A minibinder against a winged helix-turn-helix regulator

The starting design was a helical minibinder of 64 residues, modelled with its first two helices and their connecting loop against a winged helix-turn-helix transcriptional regulator from Mesorhizobium. All structures and binding outcomes described here were predicted by computer, not measured.

Target sequence: MSNAANTLKLPDLLARVHREIYIDLSRILSEDDGLPVEQWRVLSILAAEDGLSMSDLSERAFMTISALSKNIDRMVFRALVHRRQDSGDQRRVLTHITSFGREMLRNRTPAVERFCNDLSEALGPRDSQQLETLLRAVLAVRGN

Starting binder: DEDEARRKIYLVVKKYIPNLLLIITASEANEIRDEIFEENDVEKMSDEEIKELLGEKLKEVLSQ

The two are predicted to dock like this:
């Protein structure tokens, strides 16, 4: 806290870390047709659990409904996802990943995994695990 | 199949009309794509035929 010129408080430090990682991910995802970080995140969520509502996606992707809606419309046009009515409740519309969406994700997964592994190796496994634990503790404090 | 037909139309847009989403919204583009899909057997069409239909539908949207 008392280091001389440039002590960042926790919120500012987290914002800077997020910004730098976002830039790195954007670069990794920019090859070929390009895939915005937000769209990559949506594809990753749907690849793990397909058929999600806008509400579920918004929460998991850390996006407002408005921002998500714009991204989903673009992803539908890009044939990365499609919408279908829920077979169990026709008032619900679910977003599903396509085979092309899975291909786009698969082609970028090795580079993203290598980036994540390089971070973990630079910190070492104990510090990497402790960082994750502490970040989750910060999230828990917010939720009370 | 629908996903492959939609992908084919998107690839034609990317190649020949890459600025489409600067001109119309993604929602409007989806409506155009869906009209083309419903009225045609897109998997059997050439890129040139798809491009021509896109141009016709775009002209209709912009003239409203």
């Amino acid at each position: 806290m008392s280091n001389a010129a440039n002590t960042l408080k926790l919120p500012d430090l987290l914002a800077r870390v997020h910004r730098e990682i976002y830039i790195d991910l954007s670069r990794i995802l920019s090859e070929d047709d390009g895939l915005p970080v937000e769209q990559w995140r949506v594809l990753s969520i749907l690849a793990a659990e397909d058929g999600l509502s806008m509400s579920d996606l918004s929460e998991r992707a850390f996006m407002t409904i408005s921002a998500l809606s714009k991204n989903i419309d673009r992803m539908v046009f890009r044939a990365l996802v499609h919408r279908r009515q829920d077979s169990g409740d026709q008032r619900r519309v679910l977003t599903h990943i396509t085979s092309f969406g899975r291909e786009m994700l698969r082609n970028r997964t090795p580079a993203v995994e290598r980036f994540c592994n390089d971070l973990s190796e630079a910190l070492g496994p104990r510090d990497s695990q402790q960082l994750e634990t502490l970040l989750r503790a910060v999230l828990a404090v917010r939720g009370n | 199949d629908e996903d492959e037909a939609r992908r084919k139309i998107y690839l034609v847009v990317k190649k020949y009309i890459p600025n489409l989403l600067l001109i119309i919204t993604a929602s409007e583009a989806n409506e155009i794509r869906d009209e083309i899909f419903e009225e045609n057997d897109v998997e059997k069409m050439s890129d040139e035929e798809i491009k021509e239909l896109l141009g016709e539908k775009l002209k209709e949207v912009l003239s409203q």

Binder residues Tyr10, Val13, Leu20, Leu21, Ala29, Asn30 and Arg33 gathered around Phe77, on a target helix. Asn30 and Arg33 also hydrogen-bonded to that helix's backbone, while Ala26 lay against its Asp73 and Arg74. Along the binder's first helix, Asp3 met target Thr98, Arg7 reached target Phe100 and Glu103, and Tyr10 and Lys14 engaged target Asp33. Each mutation was made in the binder, on the best design so far, called the current lead.

Arg7Phe, in the first helix, ranked about level with the starting design. Arginine had rested on target Phe100 and formed a salt bridge with Glu103. Phenylalanine gave up the bridge but touched both Ala79 and Phe100, and binder Glu4 also met Phe100. The added packing may have offset the lost charge pair, and the mutation was not kept.

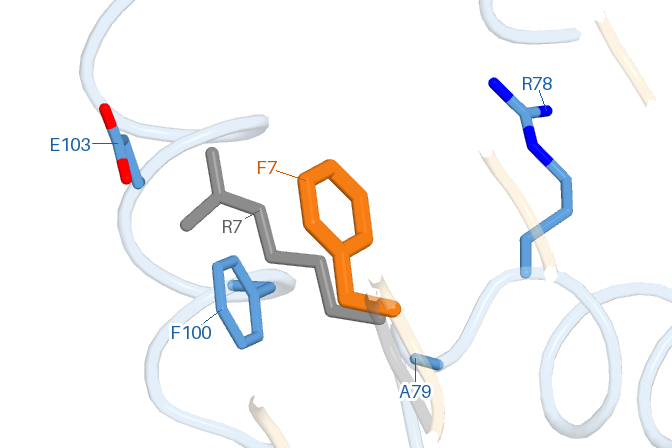
Arg7Phe beside target Arg78, Ala79, Phe100 and Glu103, with the old side chain gray, the new one orange and target residues blue. Here and below, any dashes link polar atoms that lie close in one sampled model; the text counts only contacts that most of the models share.

Ala26Ser with Asn30His, both in the second helix, was predicted to bind far worse. Alanine had fitted against target Asp73 and Arg74, while asparagine had hydrogen-bonded to the backbone of Asp73 and Phe77. The mutant could not be placed reliably. Larger side chains may have crowded this close approach, though neither mutation could be blamed individually.

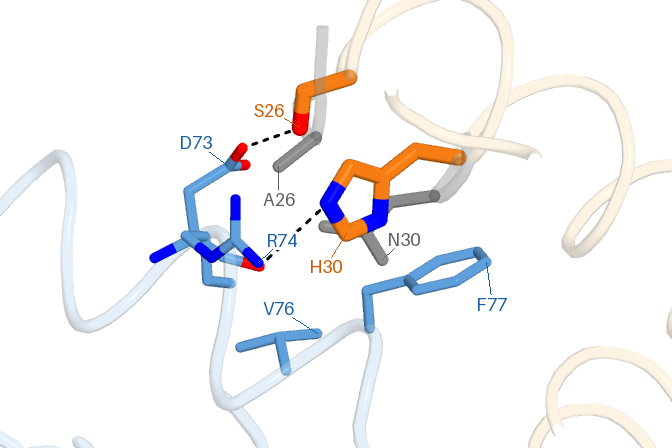
Ala26Ser and Asn30His with target Asp73, Arg74, Val76 and Phe77.

With Ala26Glu alone, predicted affinity fell steeply. No dependable binding arrangement emerged to replace the one in which alanine touched target Asp73 and Arg74. Although glutamate could in principle pair with the arginine, it was probably too long for a space that suited a methyl group, and Asp73 may have repelled it.

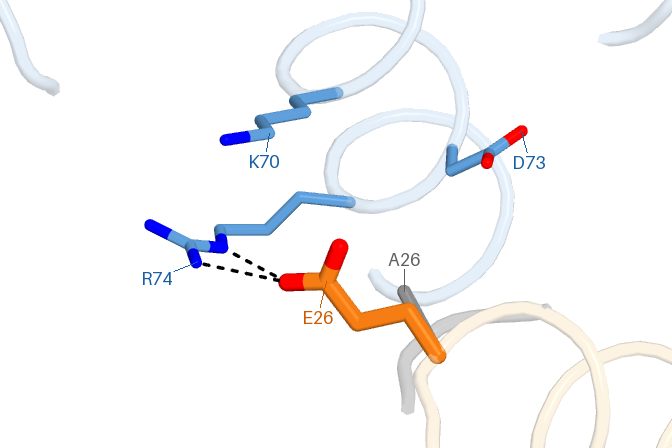
Ala26Glu near target Lys70, Asp73 and Arg74.

Asp3Ser, early in the first helix, ranked worse. Aspartate had lain against target Thr98, whereas serine only grazed Ala79, Thr98 and Ser99. The shorter side chain apparently lacked the reach to support this edge of the interface.

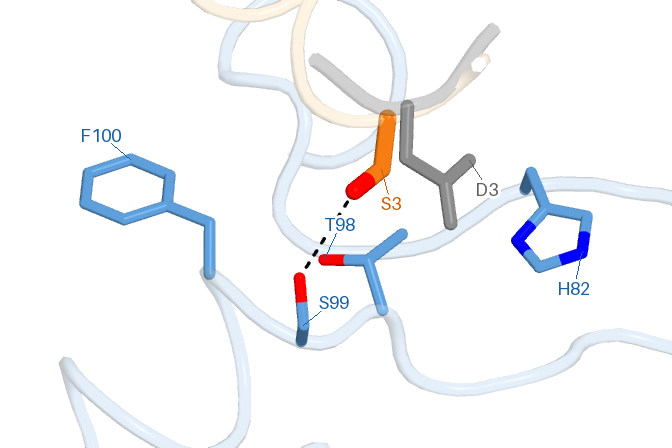
Asp3Ser with target His82, Thr98, Ser99 and Phe100.

Combining Leu21Tyr in the loop with Ala26Gln was expected to hurt binding severely. The original residues had touched target Phe77 and the Asp73 and Arg74 pair, respectively, but the mutant's position was uncertain. Since glutamine is uncharged, the result was compatible with bulk being a problem at position 26, although the tyrosine could also have contributed.

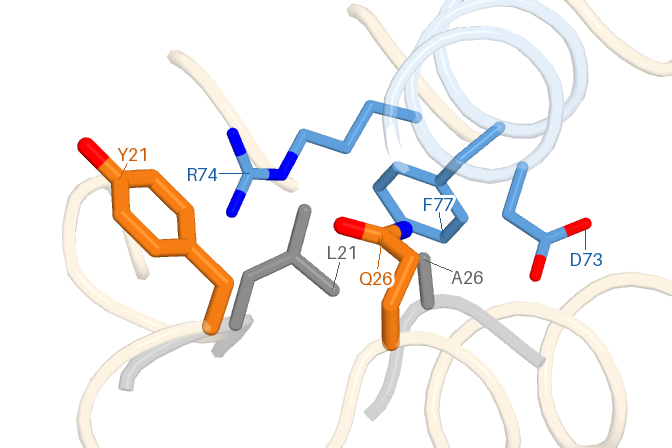
Leu21Tyr and Ala26Gln beside target Asp73, Arg74 and Phe77.

Asn30Gly lowered predicted affinity. Asparagine had combined its hydrogen bonds to the target backbone with packing against Val76 and Phe77. Glycine scarcely reached Phe77, and binder Leu20 lost its contact with that ring too. These losses plausibly explained the decline, perhaps along with glycine's tendency to loosen a helix.

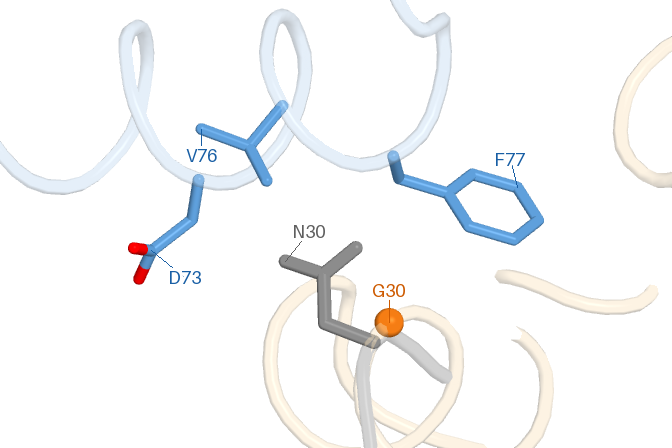
Asn30Gly facing target Asp73, Val76 and Phe77.

The mutant carrying Arg7Glu and Tyr10Ala ranked far below the current lead. Tyrosine had lain across target Asp33, Phe77 and Arg78, hydrogen-bonding to Asp33 and Arg78. Alanine removed both ring and hydroxyl, while glutamate put a negative charge where arginine had paired with target Glu103. Either change might explain why no convincing complex was found.

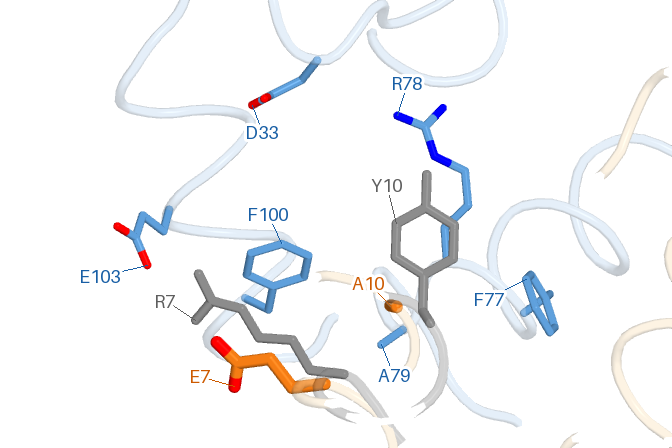
Arg7Glu and Tyr10Ala among target Asp33, Phe77, Arg78, Ala79, Phe100 and Glu103.

Asn30Leu was predicted to bind worse. Leucine, similar to asparagine in size, preserved the packing against target Val76 and Phe77, and binder Leu21 gained a contact with target Arg74. The hydrogen bonds to the target backbone disappeared, however, suggesting that filling the space was not enough and that the amide itself mattered.

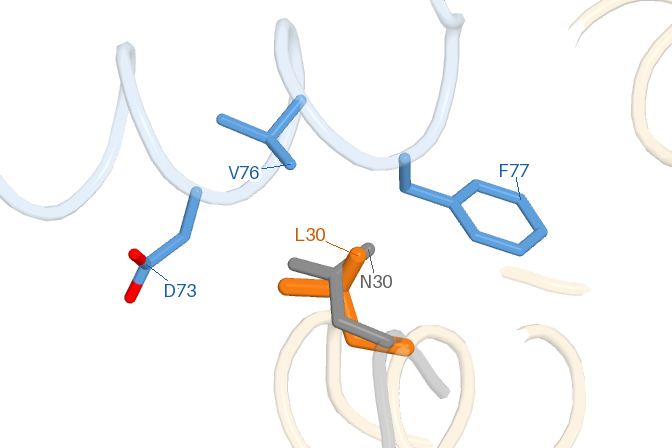
Asn30Leu against target Asp73, Val76 and Phe77.

When Asp3Ser was paired with Asn30Phe, predicted affinity dropped sharply. The modelled complex was too uncertain for new contacts to be read. Serine had already been unfavorable alone, and the deeper fall suggested a further cost from putting a bulky ring where asparagine had bonded to the target backbone.

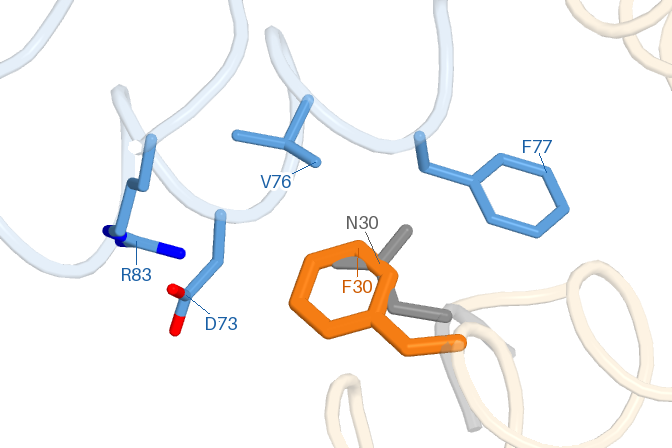
Asn30Phe with target Asp73, Val76, Phe77 and Arg83.

Val13Met, in the first helix, ranked worse. Both side chains touched target Phe77, and the differences lay elsewhere. Binder Arg7 lost its salt bridge to Glu103 and binder Tyr10 its hydrogen bond to Arg78, while binder Glu2 gained a salt bridge to target Arg84. The longer methionine may have shifted the helix, but the contacts did not establish a cause.

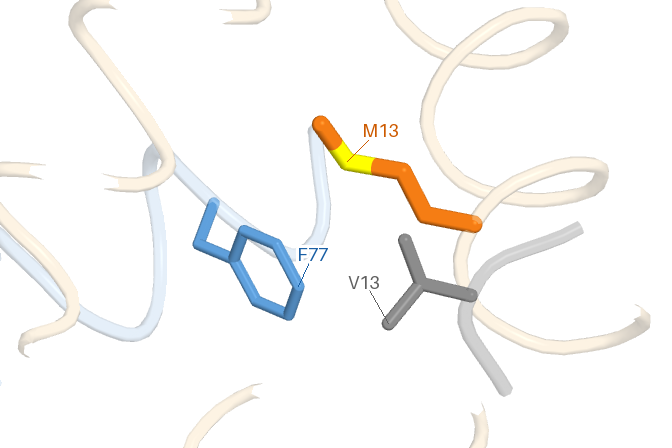
Val13Met next to target Phe77.

Tyr10Ser together with Ala29Val, in the second helix, was predicted to bind much more weakly. Both original residues had bordered target Phe77, and the mutant had no trustworthy placement. Serine probably could not span from target Asp33 to Arg78 as tyrosine had, and valine may have crowded Phe77, but the effects were not separated.

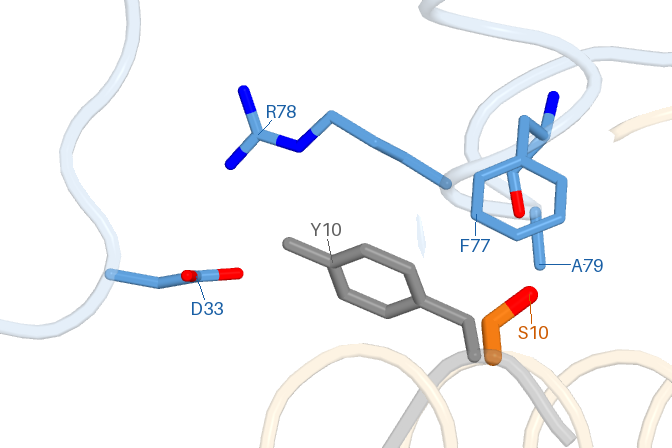
Tyr10Ser, laid onto the earlier design's pose, with target Asp33, Phe77, Arg78 and Ala79.

Arg7His with Leu20Met, in the loop, ranked better, and this mutant replaced the starting design as the current lead. Histidine lay against target Ala79 and Phe100, and binder Glu4 gained contact with Phe100. The salt bridge to Glu103 was lost, as was the hydrogen bond from binder Tyr10 to target Arg78, and methionine only brushed Phe77 where leucine had packed. Because Arg7Phe had made similar contacts without benefit, the contacts did not fully explain the gain, and neither mutation could be credited alone.

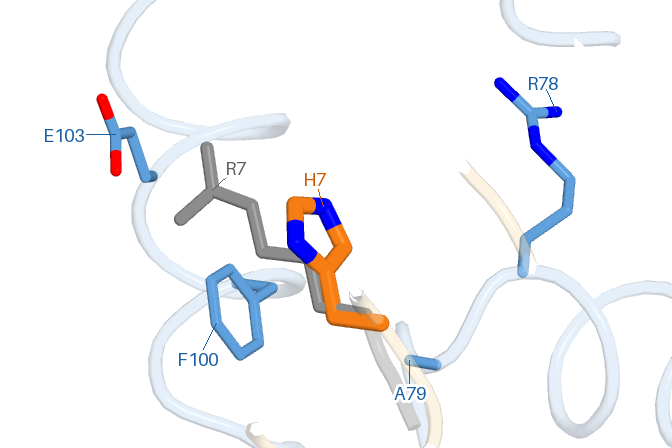
Arg7His beside target Arg78, Ala79, Phe100 and Glu103.

On that background, Arg33Val in the second helix raised predicted affinity and was carried forward. Valine gave up arginine's hydrogen bond to the backbone of target Val76 but stayed against Phe77, and binder Met20 now settled onto that ring too. A compact nonpolar group may have enclosed the phenylalanine better than a long, flexible, charged one.

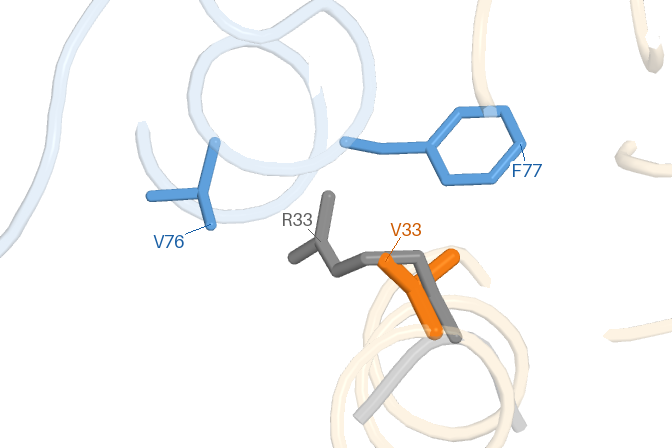
Arg33Val with target Val76 and Phe77.

Asp1Ser with Leu21Met left predicted affinity about where it was, and the current lead stood. Position 1 made no lasting contact with the target in either form. Methionine took over leucine's contact with target Phe77, while binder Met20 lost its own, so the loop seemed to tolerate some rearrangement of its nonpolar side chains.

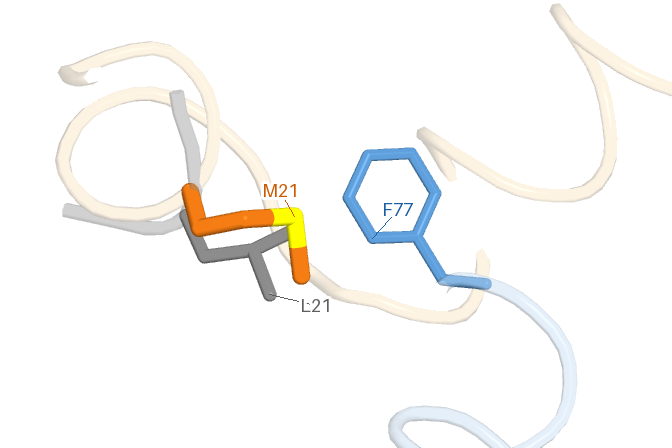
Leu21Met beside target Phe77.

Ala5Leu, in the first helix, was expected neither to help nor to hurt appreciably and was not retained. Neither residue engaged the target steadily, so the extra nonpolar surface presumably had nothing there to cover.

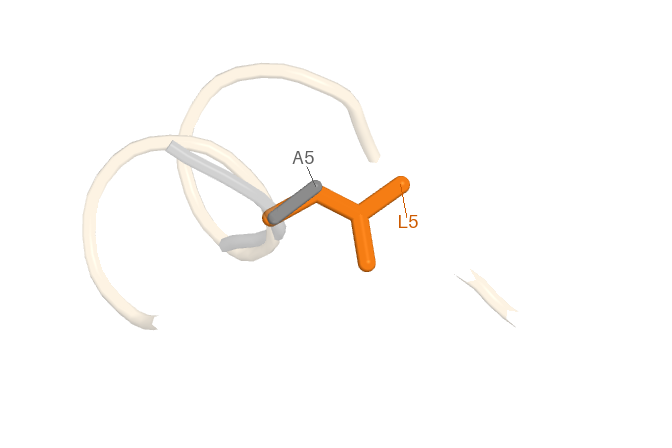
Ala5Leu, with no target residue near enough to be drawn.

Glu52Lys, in the third helix, ranked much the same as the current lead and was also left behind. Both side chains lay outside the interface, which probably explained why reversing the charge mattered so little.

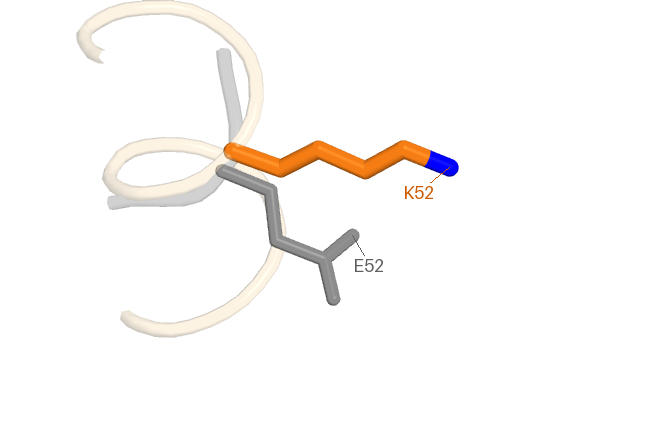
Glu52Lys, with no target residue within drawing range.

Ala26Gly was predicted to weaken binding. Alanine's packing against target Asp73 and Arg74 dwindled to a glancing touch on Asp73, although binder Leu21 picked up Arg74. Taken with the glutamate mutant, this suggested that a methyl group was close to the preferred size, perhaps also because alanine steadies a helix.

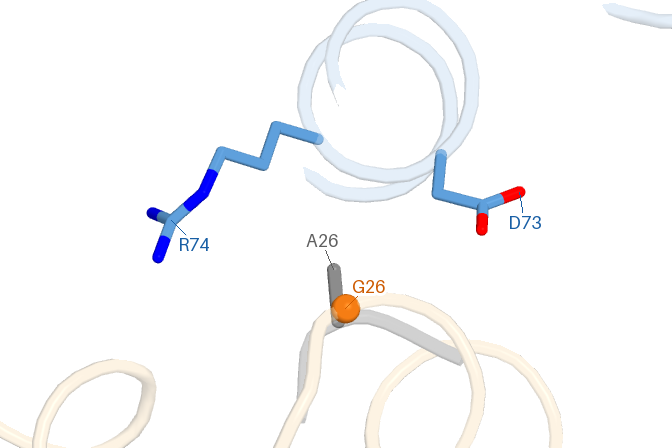
Ala26Gly facing target Asp73 and Arg74.

Leu21Met combined with Ala26Gly ranked far worse than the current lead. Glycine again made only faint contact with target Asp73, and although Met21 reached both Arg74 and Phe77, binder Met20 came away from Phe77. Leu21Met had seemed harmless alongside Asp1Ser, so the loop may have been less forgiving once the alanine was gone.

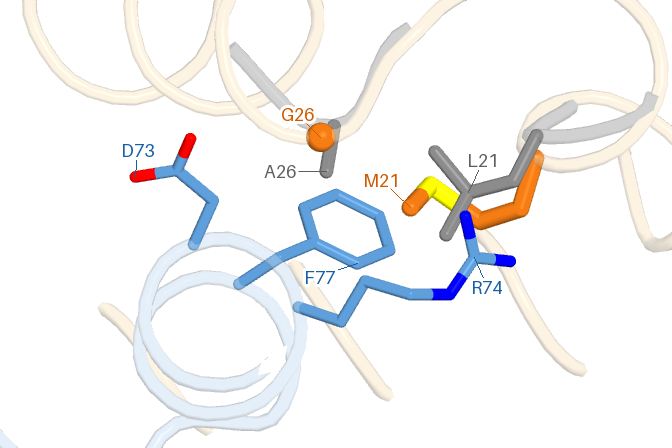
Leu21Met and Ala26Gly with target Asp73, Arg74 and Phe77.

The best design overall carried Arg7His, Leu20Met and Arg33Val. It ranked far better than the starting design, and its interface was predicted with confidence.

Final binder: DEDEARHKIYLVVKKYIPNMLLIITASEANEIVDEIFEENDVEKMSDEEIKELLGEKLKEVLSQ

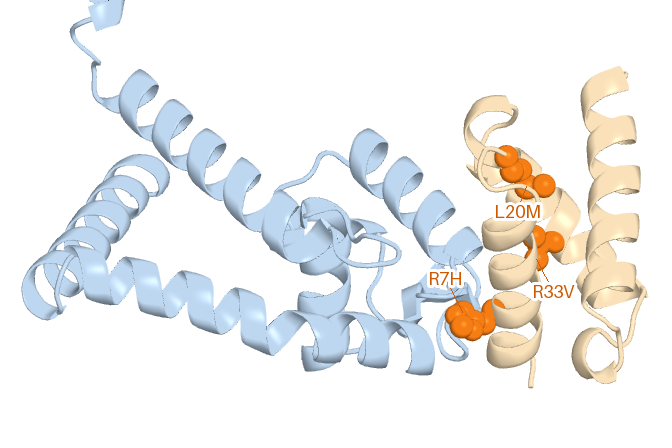
The whole final complex, with the target pale blue, the binder pale orange and the side chains that differ from the start as orange spheres.

For this target, the predictions favored a binder that surrounded Phe77 with largely nonpolar side chains: Tyr10, Val13, Met20, Leu21, Ala29 and Val33. Where the binder's second helix met the target helix, they favored alanine at 26 for its fit and asparagine at 30 for its apparent value in bonding to the backbone. Along the first helix, the preferred design had Tyr10 and Lys14 against target Asp33, His7 and Glu4 against target Phe100, and Asp3 touching target Thr98 while hydrogen-bonding to His82. The salt bridge to target Glu103 and the hydrogen bond to Val76 were dispensable. The predictions argued against glycine or glutamate at 26, loss of the amide at 30, methionine at 13 and serine at 3. On the weaker evidence of double mutants, they also discouraged other enlargements at 26 or 29 and removal of the tyrosine ring at 10.